# Antibody swaps against the helical face of an HMA domain

The binder covered a mostly helical surface of an HMA domain-containing protein from Planctomycetota, where small alanine and threonine side chains lay among lysines, aspartates and an arginine. All structures and outcomes here were computed, and none was confirmed by experiment.

Target sequence: MKNRLLGFILILFTASATATNISTAQPVPEGMEKVHVDVKGMTCSKCQDKVQTALDALPDVRSVVVKWEQGTAELLVNKGSDHKELEEAIKRAGFTVSSIKCACKG

Starting antibody Fv, numbered sequentially along each chain: VH: EVQLQQSGAELVKPGASVKLSCKASGYTSTYYFIHWVKQRPGQGLEWIGLIAYGSGRTYYNEKFKTRATLTVDKSSSTAYMQLSSLTSEDSAVYYCARDLGEYGYFTMDVWGTGTTVTVSS VL: QIVLTQSPALMAASPGEKVTITCSVSSSVSDNDLHWYQQKSETSPKPWIYGASNLFSGVPIRFSGSGSGTSYSLTISSLEAEDAATYYCQQFDPSNSTFGGGTKLEIK

Co-folded model of the target and the binder:
């Protein structure tokens, strides 16, 4: 039964595993950009949820992960979006932005 | 003047669904949230969930999560709540309420007039 | 889930009396997230106090709010007939906001 199990399993893995850059890329969907925001004043998970909710209300924000322990928000936003809106939303929620970092082209 | 106009009373059968509307007027910003709140006759207020108007992102009370669906239609400035699999326990007044999420506060600062839903056989 | 317990559930007081309504919270919350609403018979709730102690526009100055952590209160310094209503405390939580059970205040 298990004499010739090689063909279909190995072909699938080699085709996908060795395509181009096996471990280096973090996929950013086309038309999107990653933004890192440092946020002051989050002292608990409820603070995290308030910042998450405030950023989720912005139409240009596709996704956001807020981590109150690190004081960070990691966002995926529409390319060319106005990062001032991110700061304004966080400020409205009662917190302070200390920096915004983006590996953006624009 | 900001107002939330809610749809009219509903009389429905057990097992049916209802879709309630909440139309905002007198406010032009798209940065706000709409809460939905249930009140059975002679009882207190119960939070159902909220929706961010600008993005459509939703948050639900776990009790309602499988039966309630919150949506927005930006072209008409209207938020909706659909509630399915209705029972007599769903007979209540349903309110929508606006929340600006500003100055560090999340408050229901404008309330709609409420929609009465009656579930009867 | 955070439970808000209001006390008393029902009370009556005479005009001119000082009235205090309490809201006990099952675990500590920020006072910025603790709010009060007034509801009269057959009407929608009205925003009354936000962030534990701040009056909404149009709320008479005889009302005040105080508290922190797990214990909050609404006080009417001199009761007026128009204050007859049910008062609800509420804690904001984007994943599950909750209301207290209400305190019905009657004038006698």
């Amino acid at each position: 039964m298990k004499n010739r199990l090689l063909g279909f399993i190995l072909i699938l893995f080699t085709a996908s595993a060795t395509a181009t850059n096996i471990s280096t890329a973090q996929p950013v969907p086309e038309g999107m950009e990653k933004v890192h925001v440092d946020v002051k004043g989050m002292t608990c998970s409820k603070c995290q949820d308030k910042v998450q909710t405030a950023l989720d209300a912005l139409p240009d924000v596709r996704s956001v992960v807020v981590k109150w322990e690190q004081g960070t928000a990691e966002l995926l936003v529409n390319k060319g979006s106005d990062h001032k809106e991110l700061e304004e939303a966080i400020k409205r929620a009662g917190f302070t932005v200390s920096s915004i970092k983006c590996a953006c082209k624009g | 003047e900001v107002q939330l106009q809610q749809s009219g009373a509903e009389l429905v059968k057990p097992g049916a669904s209802v879709k309630l509307s909440c139309k905002a007027s007198g406010y032009t910003s798209t940065y706000y949230f709409i809460h939905w709140v249930k009140q059975r006759p002679g009882q207190g207020l119960e939070w159902i969930g909220l929706i961010a108007y600008g993005s459509g992102r939703t948050y639900y009370n776990e009790k309602f999560k499988t039966r309630a669906t919150l949506t927005v239609d930006k072209s008409s400035s209207t938020a909706y709540m659909q509630l399915s699999s209705l029972t007599s326990e769903d007979s209540a007044v349903y309110y929508c309420a606006r929340d600006l999420g500003e100055y560090g506060y999340f408050t229901m600062d404008v309330w709609g007039t409420g929609t009465t839903v009656t579930v009867s056989s | 889930q955070i439970v808000l317990t209001q006390s008393p559930a029902l009370m009556a007081a005479s005009p001119g009396e000082k009235v205090t309504i309490t809201c006990s919270v099952s675990s500590s919350v920020s006072d910025n997230d603790l709010h009060w609403y007034q509801q009269k018979s057959e009407t929608s709730p009205k925003p009354w106090i936000y962030g534990a102690s701040n009056l909404f526009s149009g709320v008479p100055i005889r009302f005040s709010g105080s508290g922190s952590g797990t214990s909050y209160s609404l006080t009417i310094s001199s009761l007026e007939a128009e204050d007859a209503a049910t008062y609800y405390c509420q804690q904001f939580d984007p994943s599950n906001s909750t209301f207290g059970g209400g305190t019905k205040l009657e004038i006698k």

At the start, heavy-chain CDR-H1 and CDR-H2 lay over target T53, A54, D56 and A57, while CDR-H3 reached target R92 and A93. The light chain met target K46, D49, K50 and T53. Each mutant was made from, and compared with, the best design so far.

## Heavy-chain Y103D

Computed binding went up with heavy-chain Y103D, and the swap was kept. Tyrosine and aspartate made the same backbone-to-backbone hydrogen bond from CDR-H3 to target R92, so the contacts did not explain the gain. A negative charge near that arginine may have helped.

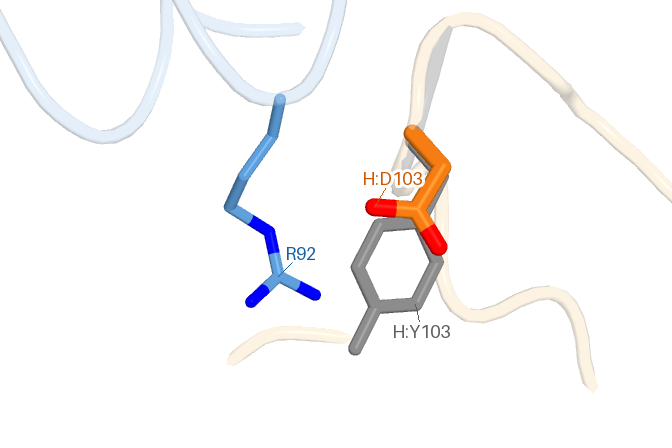
Heavy-chain Y103D beside target R92, with the old side chain gray, the new one orange and the target blue. Dashes in these pictures mark polar contacts in a single prediction; the discussion ignores those that don't recur across predictions.

## Heavy-chain G101A and T107N

Predicted binding was stronger with heavy-chain G101A and T107N, and both CDR-H3 swaps were carried forward. G101 had only grazed target R92, whereas A101 hydrogen-bonded to it through the backbone; meanwhile heavy-chain D103 lost its bond to that arginine. Neither residue at heavy-chain 107 made lasting target contact. Alanine may have steadied the loop, being less flexible than glycine, but the swaps' contributions could not be separated.

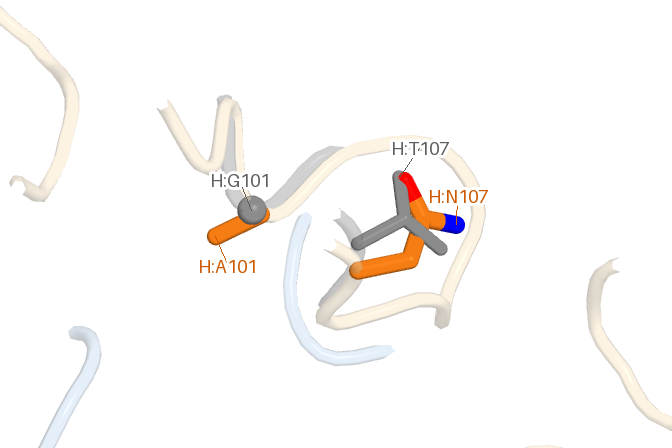
Heavy-chain G101A and T107N, with no target residue near enough to be drawn.

## Heavy-chain G104Y

Heavy-chain G104Y was computed to be highly unfavorable and was dropped. The glycine's backbone had hydrogen-bonded to the backbone of target R92, and the mutant could not be placed reliably on the target. Such a close approach of main chains probably left no room for a ring.

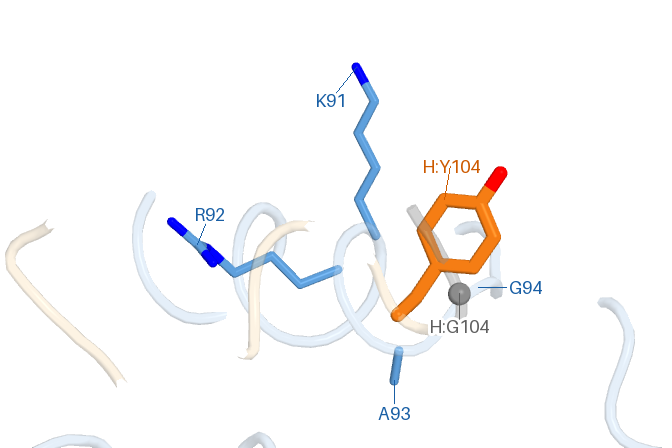
Heavy-chain G104Y overlaid on the earlier pose, near target K91, R92, A93 and G94.

## Heavy-chain Y31L and A101E

With heavy-chain Y31L and A101E, computed binding went down sharply, and neither was kept. Y31 in CDR-H1 had hydrogen-bonded to the backbone of target A54 and rested against A57, L58, A89 and R92, while heavy-chain A101 had bonded to target R92. No dependable pose emerged. Leucine lacks tyrosine's reach and hydroxyl, and glutamate may have crowded CDR-H3; either could have been responsible.

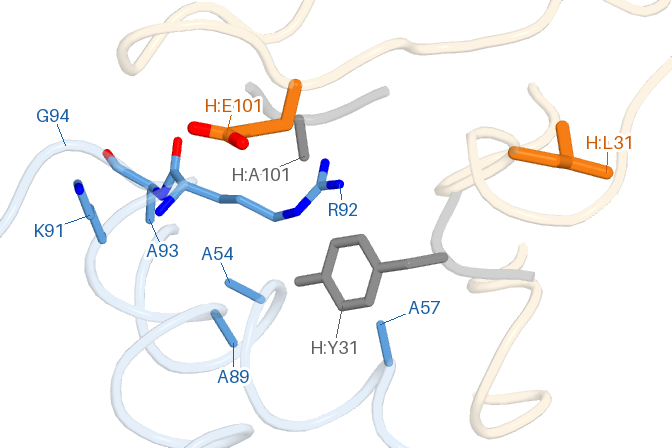
Heavy-chain Y31L and A101E on the earlier pose, near target A54, A57, A89 and R92.

## Heavy-chain Y31S and light-chain D33G

Pairing heavy-chain Y31S with light-chain D33G made predicted binding far weaker, so both were discarded. D33 in CDR-L1 had formed salt bridges with target K46 and K50, which glycine cannot do, and serine was probably too small to replace the broad packing of heavy-chain Y31. The mutant's placement was too uncertain to show new contacts.

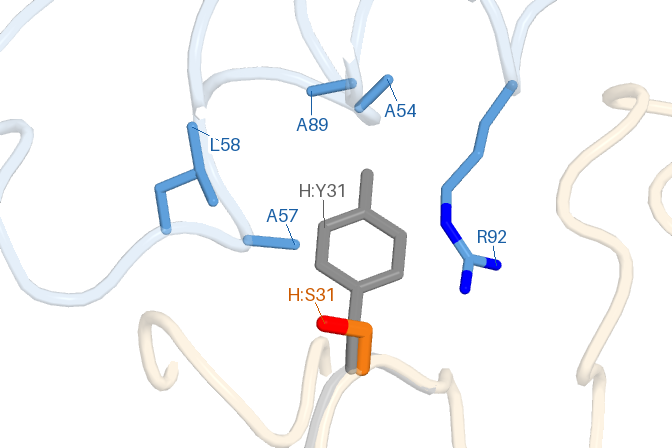
Heavy-chain Y31S on the earlier pose, among target A54, A57, L58, A89 and R92.

## Heavy-chain F33M and A101L

Heavy-chain F33M and A101L sent computed binding down steeply and were not retained. M33 in CDR-H1 lay against target T53 and A57, as phenylalanine had. L101 traded alanine's backbone bond to target R92 for packing against K50, A54 and A93.

The binder also shifted. Heavy-chain G54 gained backbone bonds to target D56 and A57, and heavy-chain A52 moved from target A57 to D56, but heavy-chain Y31 lost its hold on target A54 and A89. The new contacts apparently did not repay those lost.

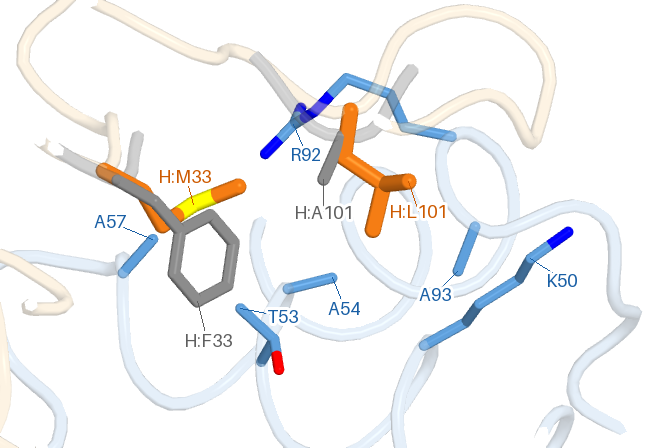
Heavy-chain F33M and A101L, with the old binder overlaid on the new pose, near target K50, T53, A57 and A93.

## Heavy-chain R57K and light-chain D33H

Predicted binding was much weaker for heavy-chain R57K with light-chain D33H, and the pair was set aside. R57 in CDR-H2 had made a salt bridge with target D56 and a hydrogen bond to the backbone of target R62. Lysine kept the charge with less reach, while histidine removed the acid facing target K46 and K50. That lost acid was a plausible cause, though the mutant gave no trustworthy pose.

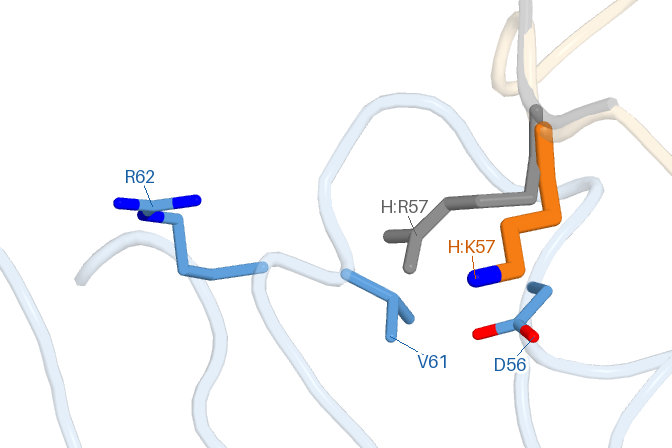
Heavy-chain R57K on the earlier pose, beside target D56, V61 and R62.

## Heavy-chain A52L and D103F

The heavy-chain A52L and D103F mutant was computed to be strongly unfavorable and went no further. A52 in CDR-H2 had sat against target A57, while heavy-chain D103 had only brushed target R92. New contacts could not be assigned with confidence. Leucine may have overfilled a tight spot, and phenylalanine removed a charge that had seemed useful.

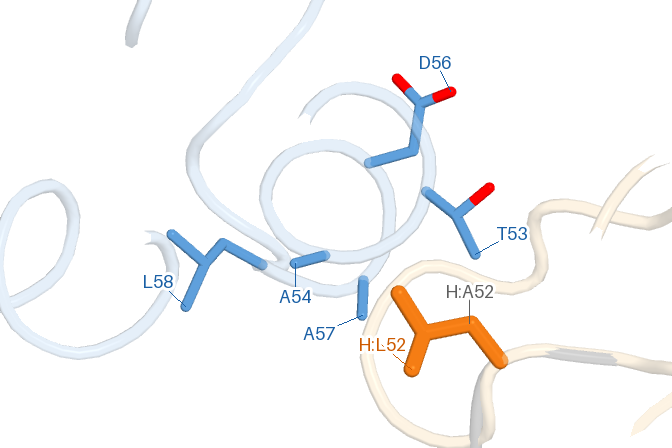
Heavy-chain A52L on the earlier pose, near target T53, D56 and A57.

## Heavy-chain G54D and Y59F

Computed binding was essentially unchanged by heavy-chain G54D and Y59F, so neither CDR-H2 swap was adopted. D54 leaned on target P59, which glycine had scarcely reached. F59 lost tyrosine's hydrogen bond to target D56 but lay against both T53 and D56, and light-chain P94 gained contact with target K50. Either the hydroxyl mattered little or the added packing offset its loss.

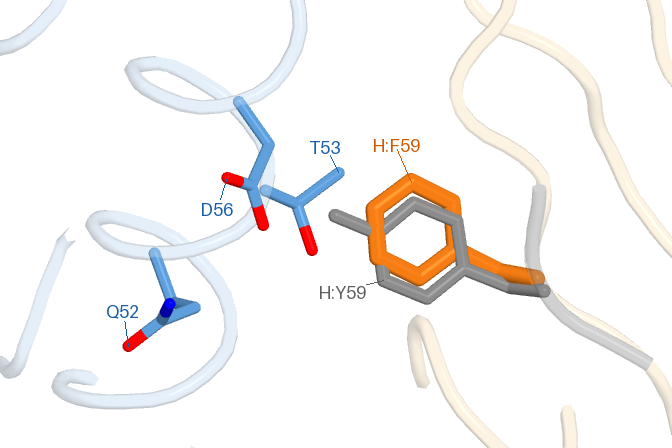
Heavy-chain Y59F beside target Q52, T53 and D56.

## Heavy-chain F33Y and light-chain D33W

Heavy-chain F33Y with light-chain D33W left predicted binding far weaker, and both were rejected. Tyrosine added a hydroxyl to the ring that had covered target T53 and A57. Tryptophan put a bulky neutral group where aspartate had paired with target K46 and K50. Either might have disrupted the fit, and the complex's arrangement remained uncertain.

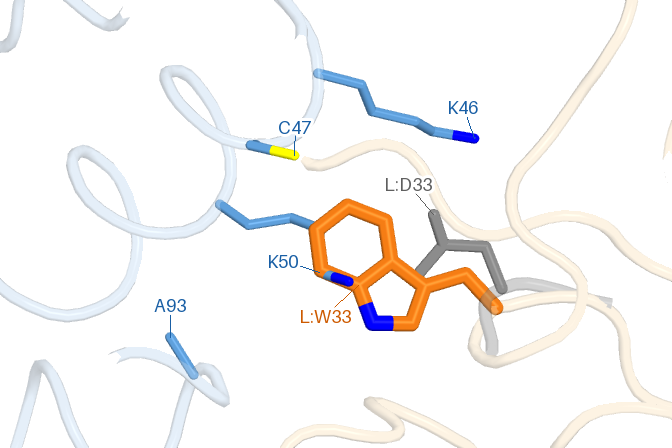
Light-chain D33W on the earlier pose, near target K46, C47, K50 and A93.

## Heavy-chain Y31Q and Y105G

Computed binding went far down with heavy-chain Y31Q and Y105G, which were not kept. Glutamine can form hydrogen bonds but lacks the ring that had spanned target A57, L58, A89 and R92. Heavy-chain Y105 had hardly met target R92, although glycine there could have loosened CDR-H3. No reliable pose was available to check either idea.

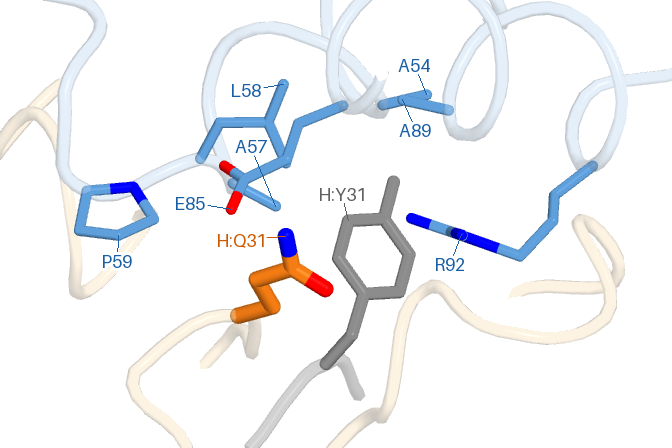
Heavy-chain Y31Q among target A54, A57, L58, A89 and R92.

## Heavy-chain G104T

Heavy-chain G104T made predicted binding much weaker, and glycine stayed. The mutant had no well-defined placement, so nothing showed that the backbone bond to target R92 survived. Since threonine fared like the much larger tyrosine, this position probably needed glycine's minimal size or its unusual backbone angles.

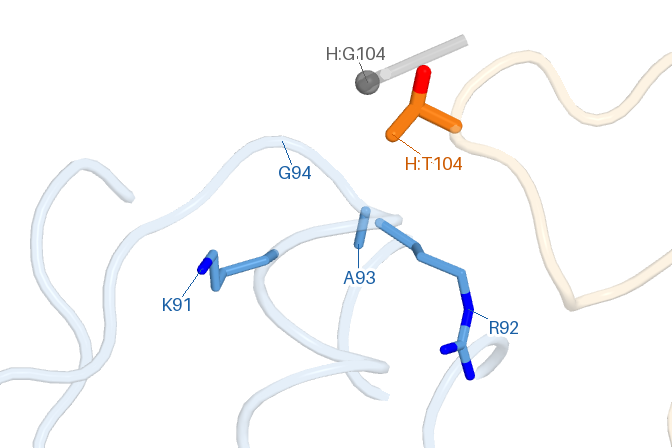
Heavy-chain G104T beside target K91, R92, A93 and G94.

## Heavy-chain R57Y and light-chain S95R

Heavy-chain R57Y and light-chain S95R were together computed to be favorable, and both were carried forward. Y57 still lay against target D56 but gave up the salt bridge and the bond to target R62. Heavy-chain Y59 also lost its contacts with target T53 and D56.

In CDR-L3, where serine had made no persistent contact, R95 formed a salt bridge with target D49, and neighboring P94 gained packing against target K50. The new charge pair may have outweighed the losses, but neither swap was tried alone.

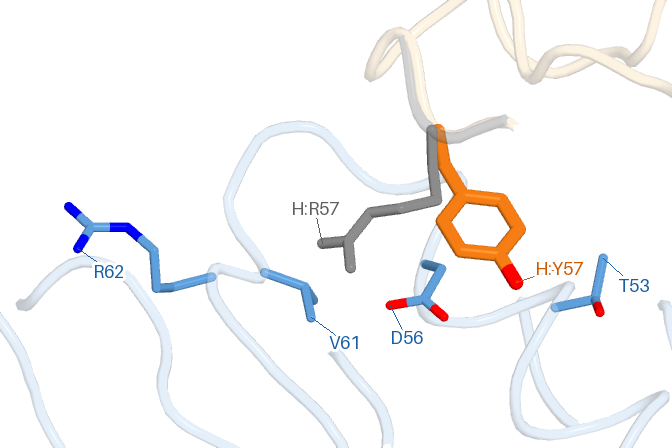
Heavy-chain R57Y near target T53, D56, V61 and R62.

## Light-chain F92K and R95Y

Light-chain F92K and R95Y drove computed binding down sharply and were discarded. F92 had hydrogen-bonded through its backbone to target K46, so a lysine there may have met charge repulsion. Tyrosine could not preserve the salt bridge from light-chain R95 to target D49. The mutant's position on the target was unresolved.

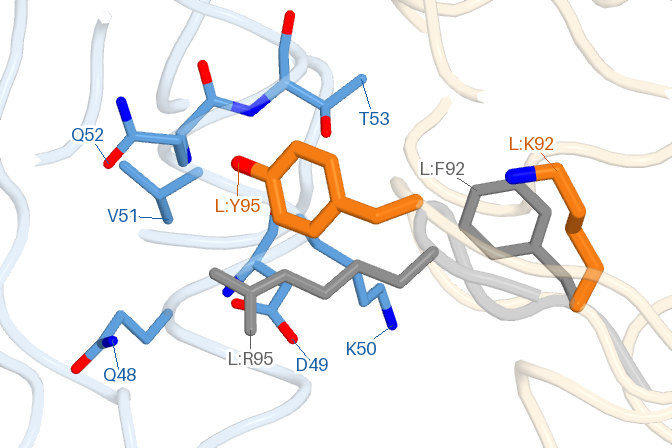
Light-chain F92K and R95Y on the earlier pose, near target D49, K50 and T53.

## Heavy-chain F106V and light-chain P94R

Predicted binding was far weaker with heavy-chain F106V and light-chain P94R, and neither was adopted. F106 had rested on target K50 and A93, and P94 on target D49, K50 and T53. No credible pose was found. Valine may have left a gap, while arginine removed proline's rigidity and brought positive charge near target K50.

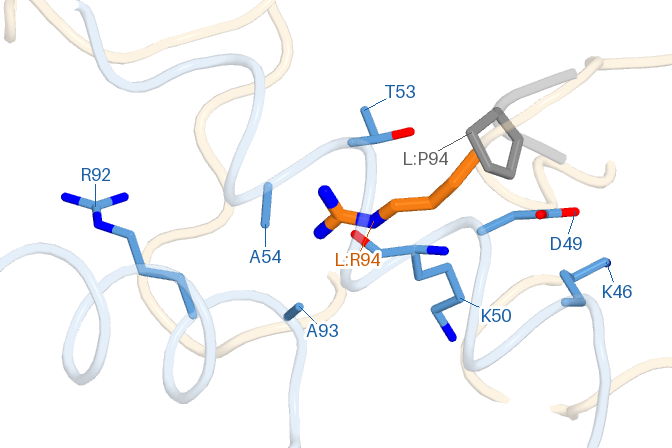
Light-chain P94R on the earlier pose, near target K46, D49, K50 and T53.

## The design with heavy-chain R57Y, G101A, Y103D and T107N and light-chain S95R

The best design overall carried these five swaps. Its predicted binding was far stronger than the starting design's, and its interface was modelled with confidence.

Final sequence: VH: EVQLQQSGAELVKPGASVKLSCKASGYTSTYYFIHWVKQRPGQGLEWIGLIAYGSGYTYYNEKFKTRATLTVDKSSSTAYMQLSSLTSEDSAVYYCARDLAEDGYFNMDVWGTGTTVTVSS VL: QIVLTQSPALMAASPGEKVTITCSVSSSVSDNDLHWYQQKSETSPKPWIYGASNLFSGVPIRFSGSGSGTSYSLTISSLEAEDAATYYCQQFDPRNSTFGGGTKLEIK

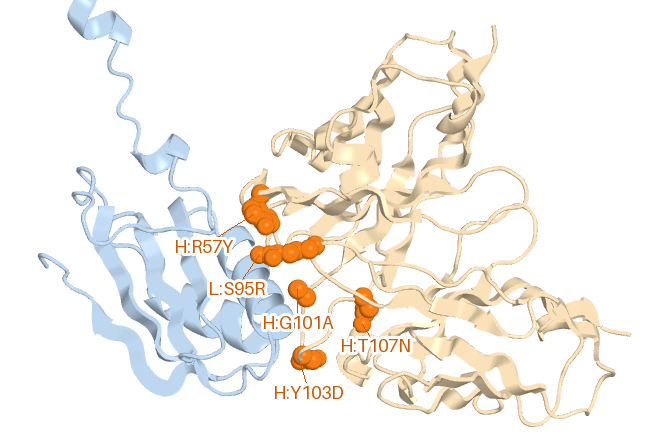
The whole final complex, with the target pale blue, the binder pale orange and the changed side chains as orange spheres.

## What the predictions favored

Over the target's small side chains, the predictions favored aromatic cover: heavy-chain Y31 across target A54, A57 and A89, heavy-chain F33 on target T53 and A57, and heavy-chain F106 on target A93. These positions were changed only in paired swaps, so their individual importance remained an inference.

Around target R92, they favored a close-fitting CDR-H3, with backbone hydrogen bonds from heavy-chain L100, A101 and G104 and a salt bridge from heavy-chain E102. Single swaps gave the clearest lessons: glycine at heavy-chain 104, and aspartate over tyrosine at 103.

On the charged stretch, they favored complementary partners: light-chain D33 for target K46 and K50, and light-chain R95 for target D49, with light-chain P94 packing alongside. Target D56 could do without a salt bridge when heavy-chain Y57 and light-chain R95 came together.

The predictions argued against a side chain at heavy-chain 104 and, less directly, against bulk at heavy-chain 52 or 101, replacing heavy-chain Y31, or removing the light-chain charges that matched the target.